# Mutations in an antibody Fv designed against a Ralstonia aspartic protease

Target, an aspartic protease from Ralstonia (possibly a single domain): MKITKITGKKSFLFAVATAGMLIAGYASAQQSVELTGKNLTANCVRFYVNGNQDVKPGDTRLLGTVKSKQTFMGSIFKSRTCGGAAIQNFWYTTNTAAKQTWNPPYAAKN

Starting Fv, with heavy chain (HC) and light chain (LC) each numbered sequentially: VH: EVQLVESGGGLVQPGGSLRLSCAASGFTGIPLGMHWVRQAPGKGLEWVASIVLVSGYTSYADSVKGRFTISADTSKNTAYLQMNSLRAEDTAVYYCAREVQESWYSPDYRYYWGQGTLVTVSS VL: DIQMTQSPSSLSASVGDRVTITCRASQSIGSYLAWYQQKPGKAPKLLIYSASKLESGVPSRFSGSRSGTDFTLTISSLQPEDFATYYCQQDIKNPWTFGQGTKVEIK

Computed backbone of the complex, before any changes:
Amino acid sequence: MKITKITGKKSFLFAVATAGMLIAGYASAQQSVELTGKNLTANCVRFYVNGNQDVKPGDTRLLGTVKSKQTFMGSIFKSRTCGGAAIQNFWYTTNTAAKQTWNPPYAAKN
Amino acid sequence: EVQLVESGGGLVQPGGSLRLSCAASGFTGIPLGMHWVRQAPGKGLEWVASIVLVSGYTSYADSVKGRFTISADTSKNTAYLQMNSLRAEDTAVYYCAREVQESWYSPDYRYYWGQGTLVTVSS
Amino acid sequence: DIQMTQSPSSLSASVGDRVTITCRASQSIGSYLAWYQQKPGKAPKLLIYSASKLESGVPSRFSGSRSGTDFTLTISSLQPEDFATYYCQQDIKNPWTFGQGTKVEIK
């Protein structure tokens, strides 16, 4: 089945009628996007993106290039050094925008 | 339209105190932080302090730690800089800057500056 | 801390000249760099944000570019109102750090 041949008017019907099949076919079209994290908490945040990246309160980190439509985890630590056990986990799913920001503790809006 | 207005500057003797205010208005974006930056006469720009608005986390330049306190009242869209134990080298124009993300989808962090307030520390 | 090394410290130029100012970050800052213009007795005015994006109301003769950790502000044809001091600033982490400034003077 060729998705690219269908005009925009049928795209929604494909999404509904082929919830697994159309999404599966389109899911192969991921693209590289740039992800930035900004720690707006009062605690150390670890972004599990391209390895572990520990970010102090108030700082921004260029987390690097990742694929669109991927889900990443982050953790908040009680300490300012990311020592000890995480006290909270949170998640971000990348969209197709070429550059994106992830600003805990704000919930991601994709 | 967007506006930042600093106030509270003036002439003070060494060892004295001043409280600066920075009132924000007209902003529709997501408020991230407030910052104070100073410029001594004839010199460059020096970061002084920041506050992360959602968490209240504060940070300070080494030159002012223990003497200055940044705070914010989000209900009034106003940030403050309490300056104690003032020294001659604190003489400067003090600018506030507001850090904003214009929308949840914006890839950029934007900064807006006030016009500054003069603090003169002189014996 | 991230050091911002700006050059030149000053330059003399004539109206109509092409002016180039450079700023180098001591470590990677991505595109999180801003350029400001400041005239005596006035607040810094934002010209360029995110390394290359022109602020609203800023004339198109101003442009910014990035190559790795090297950043350039260009004024394509200098106008009388462009004689000022220019600063770069990284905004990726605290403490914010600024270049020492470039004074652009009339030749």

All structures and binding outcomes here were predicted computationally, and none was measured experimentally.

## HC V54→I and HC S55→N

In CDR-H2, HC V54 lay against target L40, P105 and Y106. HC S55 hydrogen-bonded to the backbone of target L40 and touched T41 and A42. The variant ranked far worse than the starting design, which remained the parent sequence. No reliable binding mode was predicted. Both side chains had grown and may have crowded the target loop.

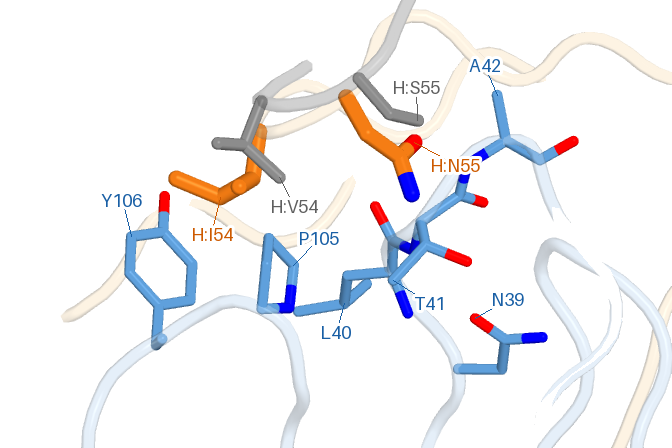
HC V54→I and S55→N overlaid on the parent pose near target L40, T41, A42 and Y106, with old side chains gray, new ones orange and target residues blue. The close-ups each come from a single predicted structure, whose polar contacts are dashed; only those that persist from model to model count as bonds in the text.

## HC W104→D and HC Y109→D

Both positions lay in CDR-H3. HC W104 rested on target Y106 and K109, while HC Y109 contacted target K38 and T101 and hydrogen-bonded to N103. By the score, the variant was greatly inferior, and its placement was uncertain. Although aspartate can pair with lysine, these short side chains probably could not replace two broad aromatic surfaces.

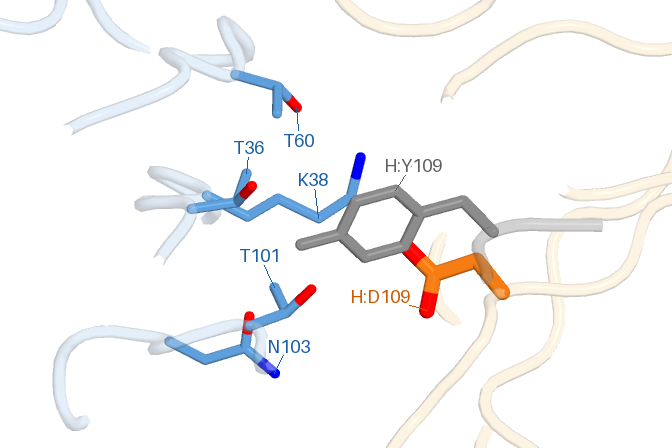
HC Y109→D with target T36, K38, T60, T101 and N103.

## HC S106→P and LC N94→L

HC S106, in CDR-H3, only grazed target T101. LC N94, in CDR-L3, made a backbone hydrogen bond with target D59. This pair ranked much worse and gave no dependable pose. Proline may have distorted CDR-H3, or leucine may have suited the acidic surroundings poorly.

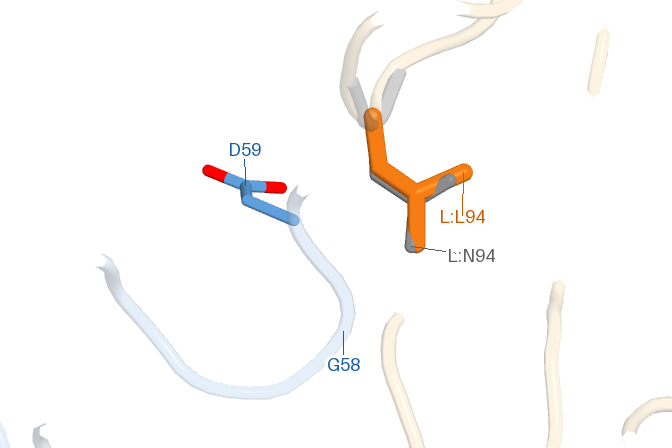
LC N94→L overlaid on the parent pose beside target G58 and D59.

## HC V54→I and HC S55→D

The mutations replaced the valine against target L40, P105 and Y106 and the serine bonded to the L40 backbone. The result was far inferior to the parent sequence by the score, with no well-defined complex. Aspartate normally cannot donate a hydrogen bond as serine does, although the shared isoleucine could also have been responsible.

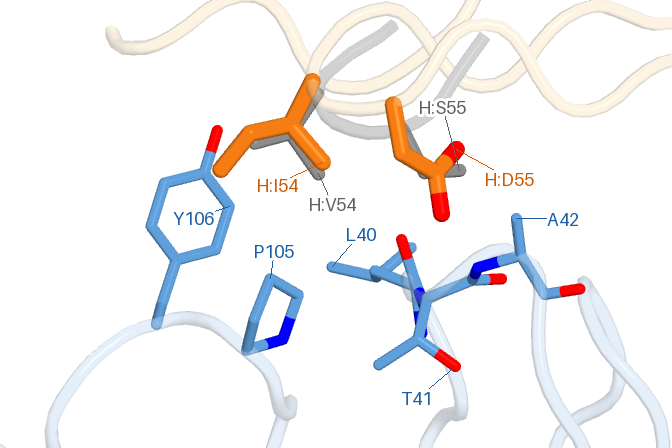
HC V54→I and S55→D overlaid on the parent pose near target L40, T41, A42, P105 and Y106.

## HC S106→K and LC N94→V

HC S106 had marginal contact with target T101, and LC N94 had its backbone bond to D59. The variant ranked far worse, and the model could not place it reliably. A long lysine may not have fitted, or the β-branched valine may have altered the CDR-L3 backbone.

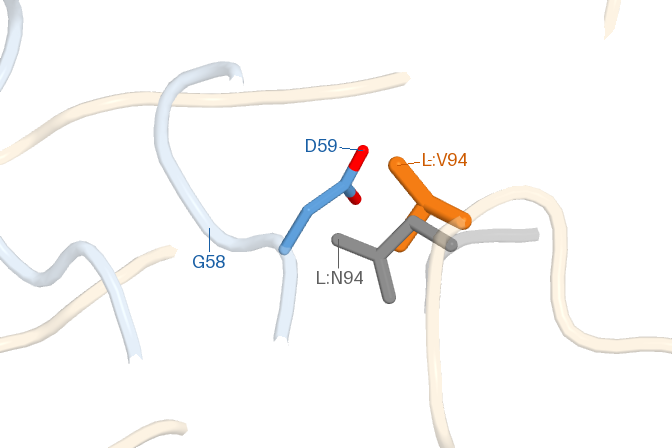
LC N94→V beside target G58 and D59.

## HC S106→W

Here the serine that brushed target T101 was mutated alone. The ranking became much worse, and no convincing pose remained. The sparse contact did not explain so large a loss. Together with the proline and lysine variants, it suggested that CDR-H3 needed a small residue here for room or loop shape.

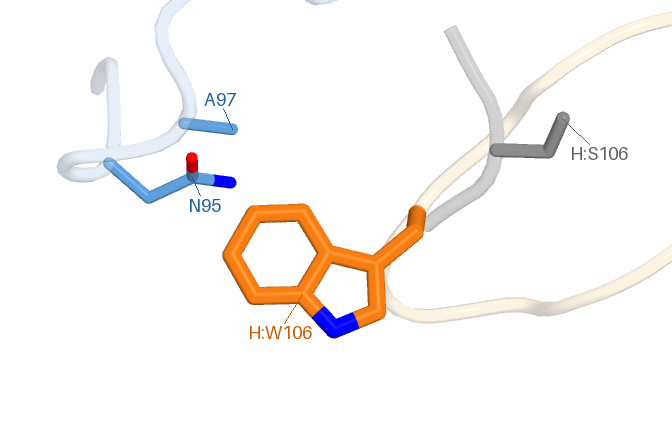
HC S106→W with target N95 and A97.

## HC Q101→F

HC Q101, in CDR-H3, hydrogen-bonded to target T101 and N103. With phenylalanine, the design was greatly inferior by the score and lacked a trustworthy pose. The ring could make neither bond and probably left polar target groups without partners.

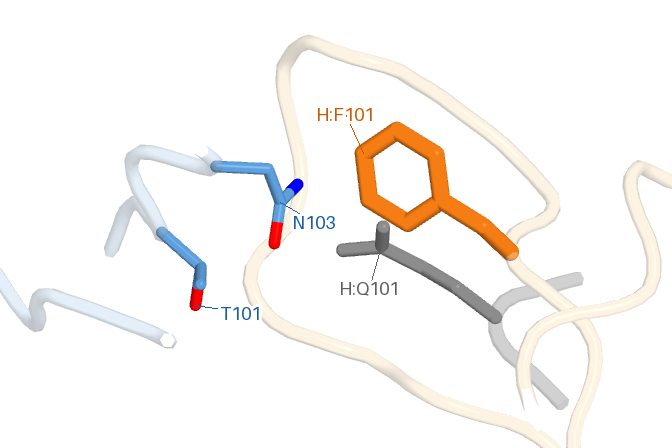
HC Q101→F with target T101 and N103.

## HC Y57→F and HC Y109→D

HC Y57, in CDR-H2, lay against target A42, P57 and R80, and HC Y109 spanned target K38, T101 and N103. The combination ranked far worse, leaving the binding mode unresolved. Phenylalanine removed only a hydroxyl, so losing the ring at HC 109 seemed the likelier cause, though neither mutation was isolated.

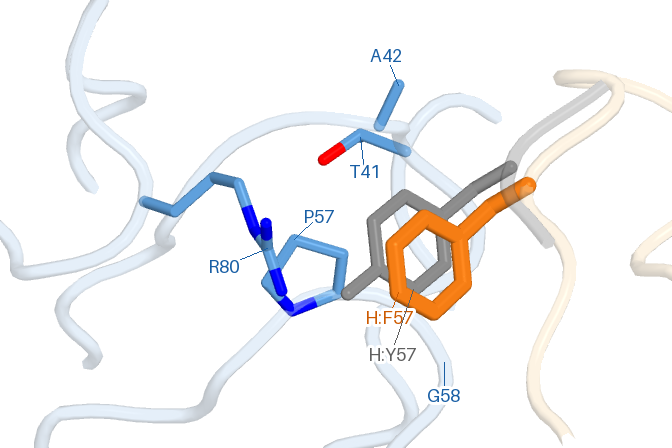
HC Y57→F near target A42, P57 and R80.

## HC Y57→D

This mutation removed the ring that covered target A42, P57 and R80. By the score it was far inferior, and no credible complex emerged. Any attraction to R80 apparently could not compensate for lost packing against alanine and proline.

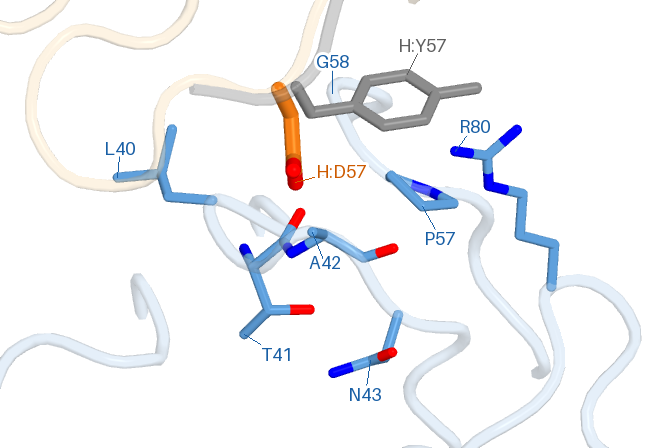
HC Y57→D overlaid on the parent pose near target A42, P57 and R80.

## HC S55→Y and HC Y109→N

HC S55 bonded to the target L40 backbone, while HC Y109 packed against K38 and T101 and bonded to N103. The variant ranked much worse and could not be positioned with confidence. Tyrosine was probably too bulky for the first site, and asparagine may have been too short for the second.

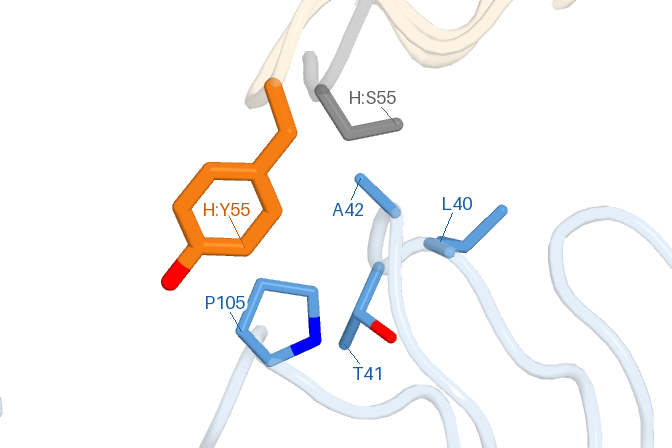
HC S55→Y with target L40, T41, A42 and P105.

## HC Y105→L and LC S31→Y

HC Y105, in CDR-H3, made only glancing contact with target K109 and N110, as did LC S31, in CDR-L1, with target K99. The variant ranked better and became the parent sequence. HC L105 still only grazed K109, but LC Y31 now packed against K99. An aromatic ring suits the hydrocarbon stem of lysine, which may explain the gain, although the leucine could also have contributed.

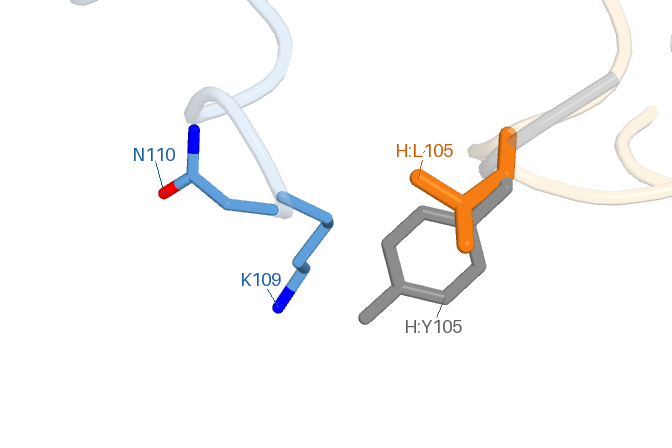
HC Y105→L with target K109 and N110.

## HC S55→N

In the new parent sequence, HC S55 still bonded to the target L40 backbone and touched T41 and A42. Asparagine alone made the design far inferior by the score, with no reliable pose. Since asparagine can also form hydrogen bonds, the site probably required the short reach of serine as well as polarity.

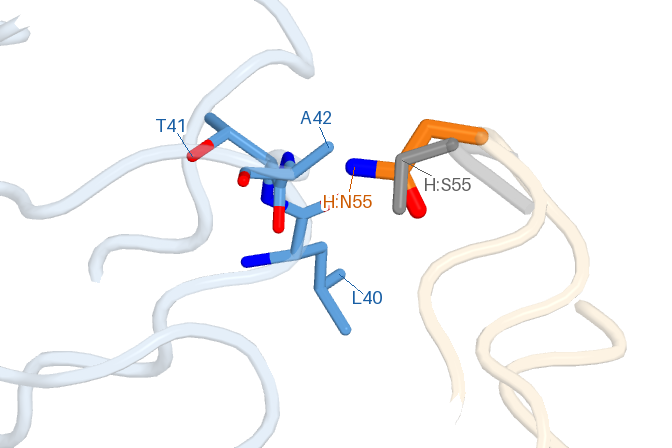
HC S55→N overlaid on the parent pose beside target L40, T41 and A42.

## HC S55→N and HC Y109→D

HC S55 lay along target L40 to A42. HC Y109 now contacted target T36 as well as K38, T101 and N103. This variant ranked far worse, and its binding mode was undetermined. The asparagine had caused a large loss by itself, so little could be inferred about the aspartate.

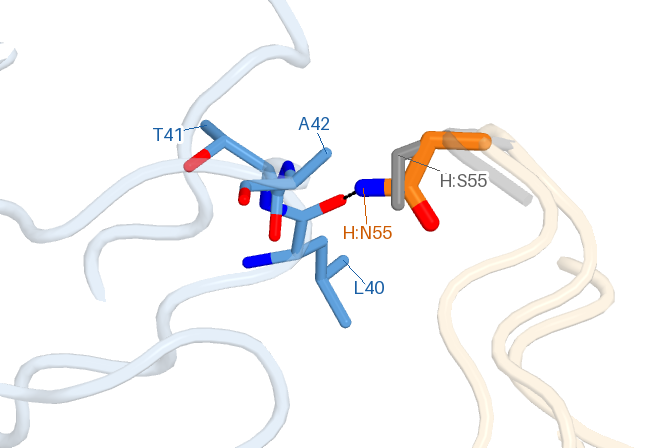
HC S55→N with target L40, T41 and A42.

## HC P31→V and HC S55→I

HC P31, in CDR-H1, only skimmed target Y106 in this parent sequence, and HC S55 held its bond to the L40 backbone. The pair was greatly inferior by the score and yielded no dependable complex. Isoleucine added bulk and removed the hydroxyl, consistent with the other losses at HC 55. The effect of the valine could not be separated.

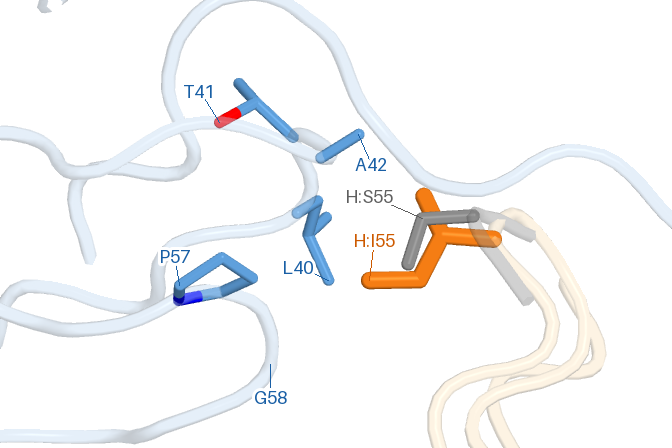
HC S55→I near target L40, T41 and A42.

## HC V54→A and HC Y57→F

HC V54 contacted target L40, P105 and Y106, and HC Y57 contacted target A42, P57 and R80. The variant ranked worse, though less severely, and was not kept. HC F57 preserved all three contacts, whereas HC A54 reached only Y106. Reduced nonpolar packing, particularly on L40, was a plausible cause, but the missing tyrosine hydroxyl may also have mattered.

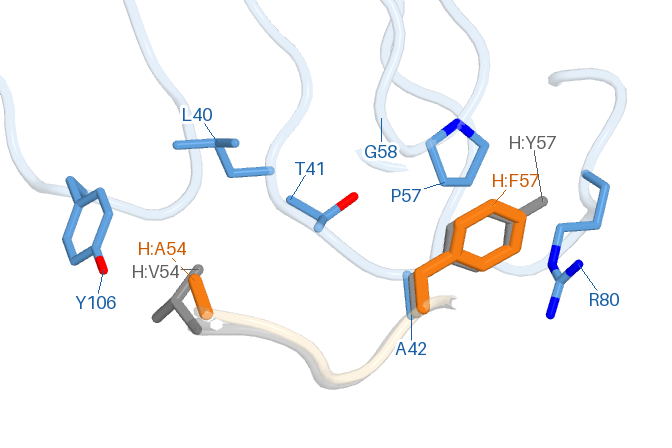
HC V54→A and Y57→F near target L40, A42, P57, R80 and Y106.

## LC K93→R

LC K93, in CDR-L3, rested against target D59. The variant ranked about level with the parent sequence, so lysine was retained. Arginine kept the D59 contact but came near the like-charged target R61, and apparently offered no net advantage.

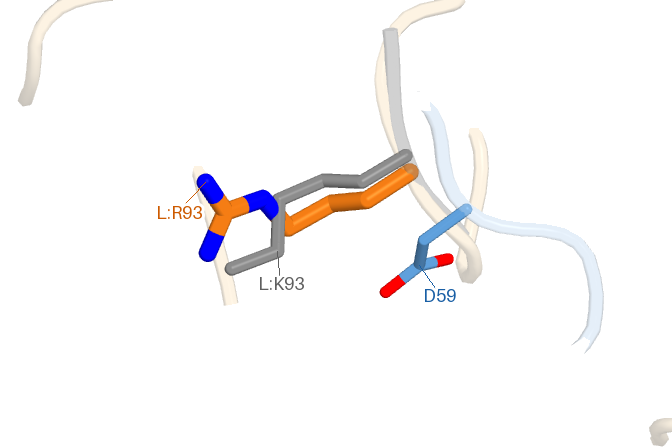
LC K93→R beside target D59.

## HC V54→P and LC I92→T

HC V54 packed against target L40, P105 and Y106. LC I92, in CDR-L3, touched target T60 and shared a backbone-to-backbone hydrogen bond with it. The variant was superior by the score and became the parent sequence.

HC P54 kept L40 and Y106 but lost P105, while LC T92 preserved both interactions with T60. Elsewhere, HC S55 gained a hydrogen bond to the target T41 backbone, HC Y109 reached T60, and LC Y31 reached L62. Proline may have steadied CDR-H2 while retaining the L40 contact that alanine lost, and threonine may have let the Fv settle closer. Neither was tested alone.

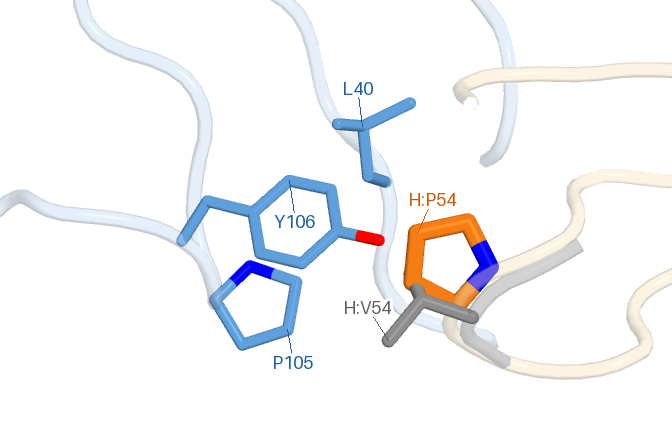
HC V54→P with target L40, P105 and Y106.

## LC D91→G

LC D91, in CDR-L3, had only a faint contact with target T60. With glycine the design ranked better, and the mutation was carried forward. LC G91 made no persistent target contact, so direct interactions did not explain the gain. Removing a poorly accommodated charge or relaxing the loop may have helped.

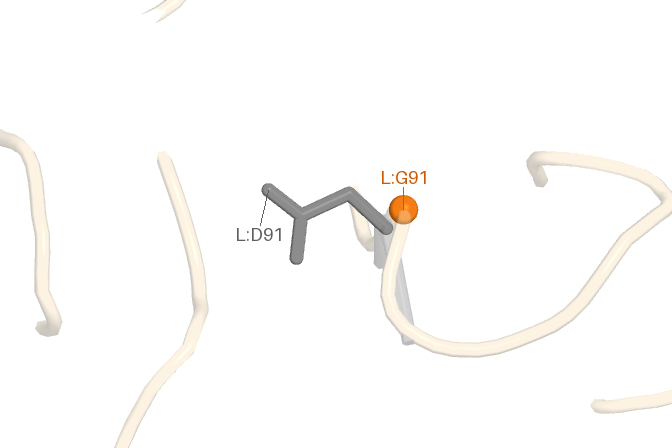
LC D91→G, with no target residue near enough to be drawn.

## The resulting design and the preferences of the target

The best design carried HC V54→P and Y105→L with LC S31→Y, D91→G and I92→T. It ranked far better than the starting design, and its interface was predicted with confidence.

Final sequence: VH: EVQLVESGGGLVQPGGSLRLSCAASGFTGIPLGMHWVRQAPGKGLEWVASIVLPSGYTSYADSVKGRFTISADTSKNTAYLQMNSLRAEDTAVYYCAREVQESWLSPDYRYYWGQGTLVTVSS VL: DIQMTQSPSSLSASVGDRVTITCRASQSIGYYLAWYQQKPGKAPKLLIYSASKLESGVPSRFSGSRSGTDFTLTISSLQPEDFATYYCQQGTKNPWTFGQGTKVEIK

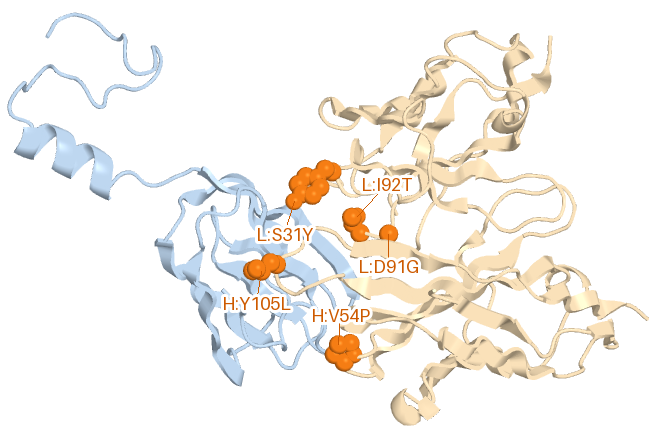
The final complex, with the target pale blue, the binder pale orange and side chains that differ from the start as orange spheres.

At the target loop from L40 to A42, the predictions favored serine at HC 55, bonded to the L40 and T41 backbones, and an aromatic ring at HC 57 over A42, P57 and R80. Nonpolar HC L32, V52 and P54 surrounded target L40, while HC I30, P54 and W104 covered target Y106.

Around the target strands, the predicted interface combined polar bonds with aromatic packing. HC E99 formed a salt bridge with target K38, HC Q101 bonded to T101 and N103, and HC Y109 spanned T36, K38, T60, T101 and N103. LC Y32 bonded to target T36, and LC Y31 lay on L62 and K99. LC T92 and N94 made backbone bonds with target T60 and D59, and either lysine or arginine served at LC 93. Glycine was preferred to aspartate at LC 91.

The predictions disfavored enlarging HC S55 or S106, replacing HC Q101 with a nonpolar ring, and putting aspartate at HC 57. Variants that altered HC W104, HC Y109 or LC N94 also ranked far worse, though only in combination with another mutation. Overall, the predictions favored keeping the existing hydrogen bonds and aromatic contacts while adjusting the positions beside them.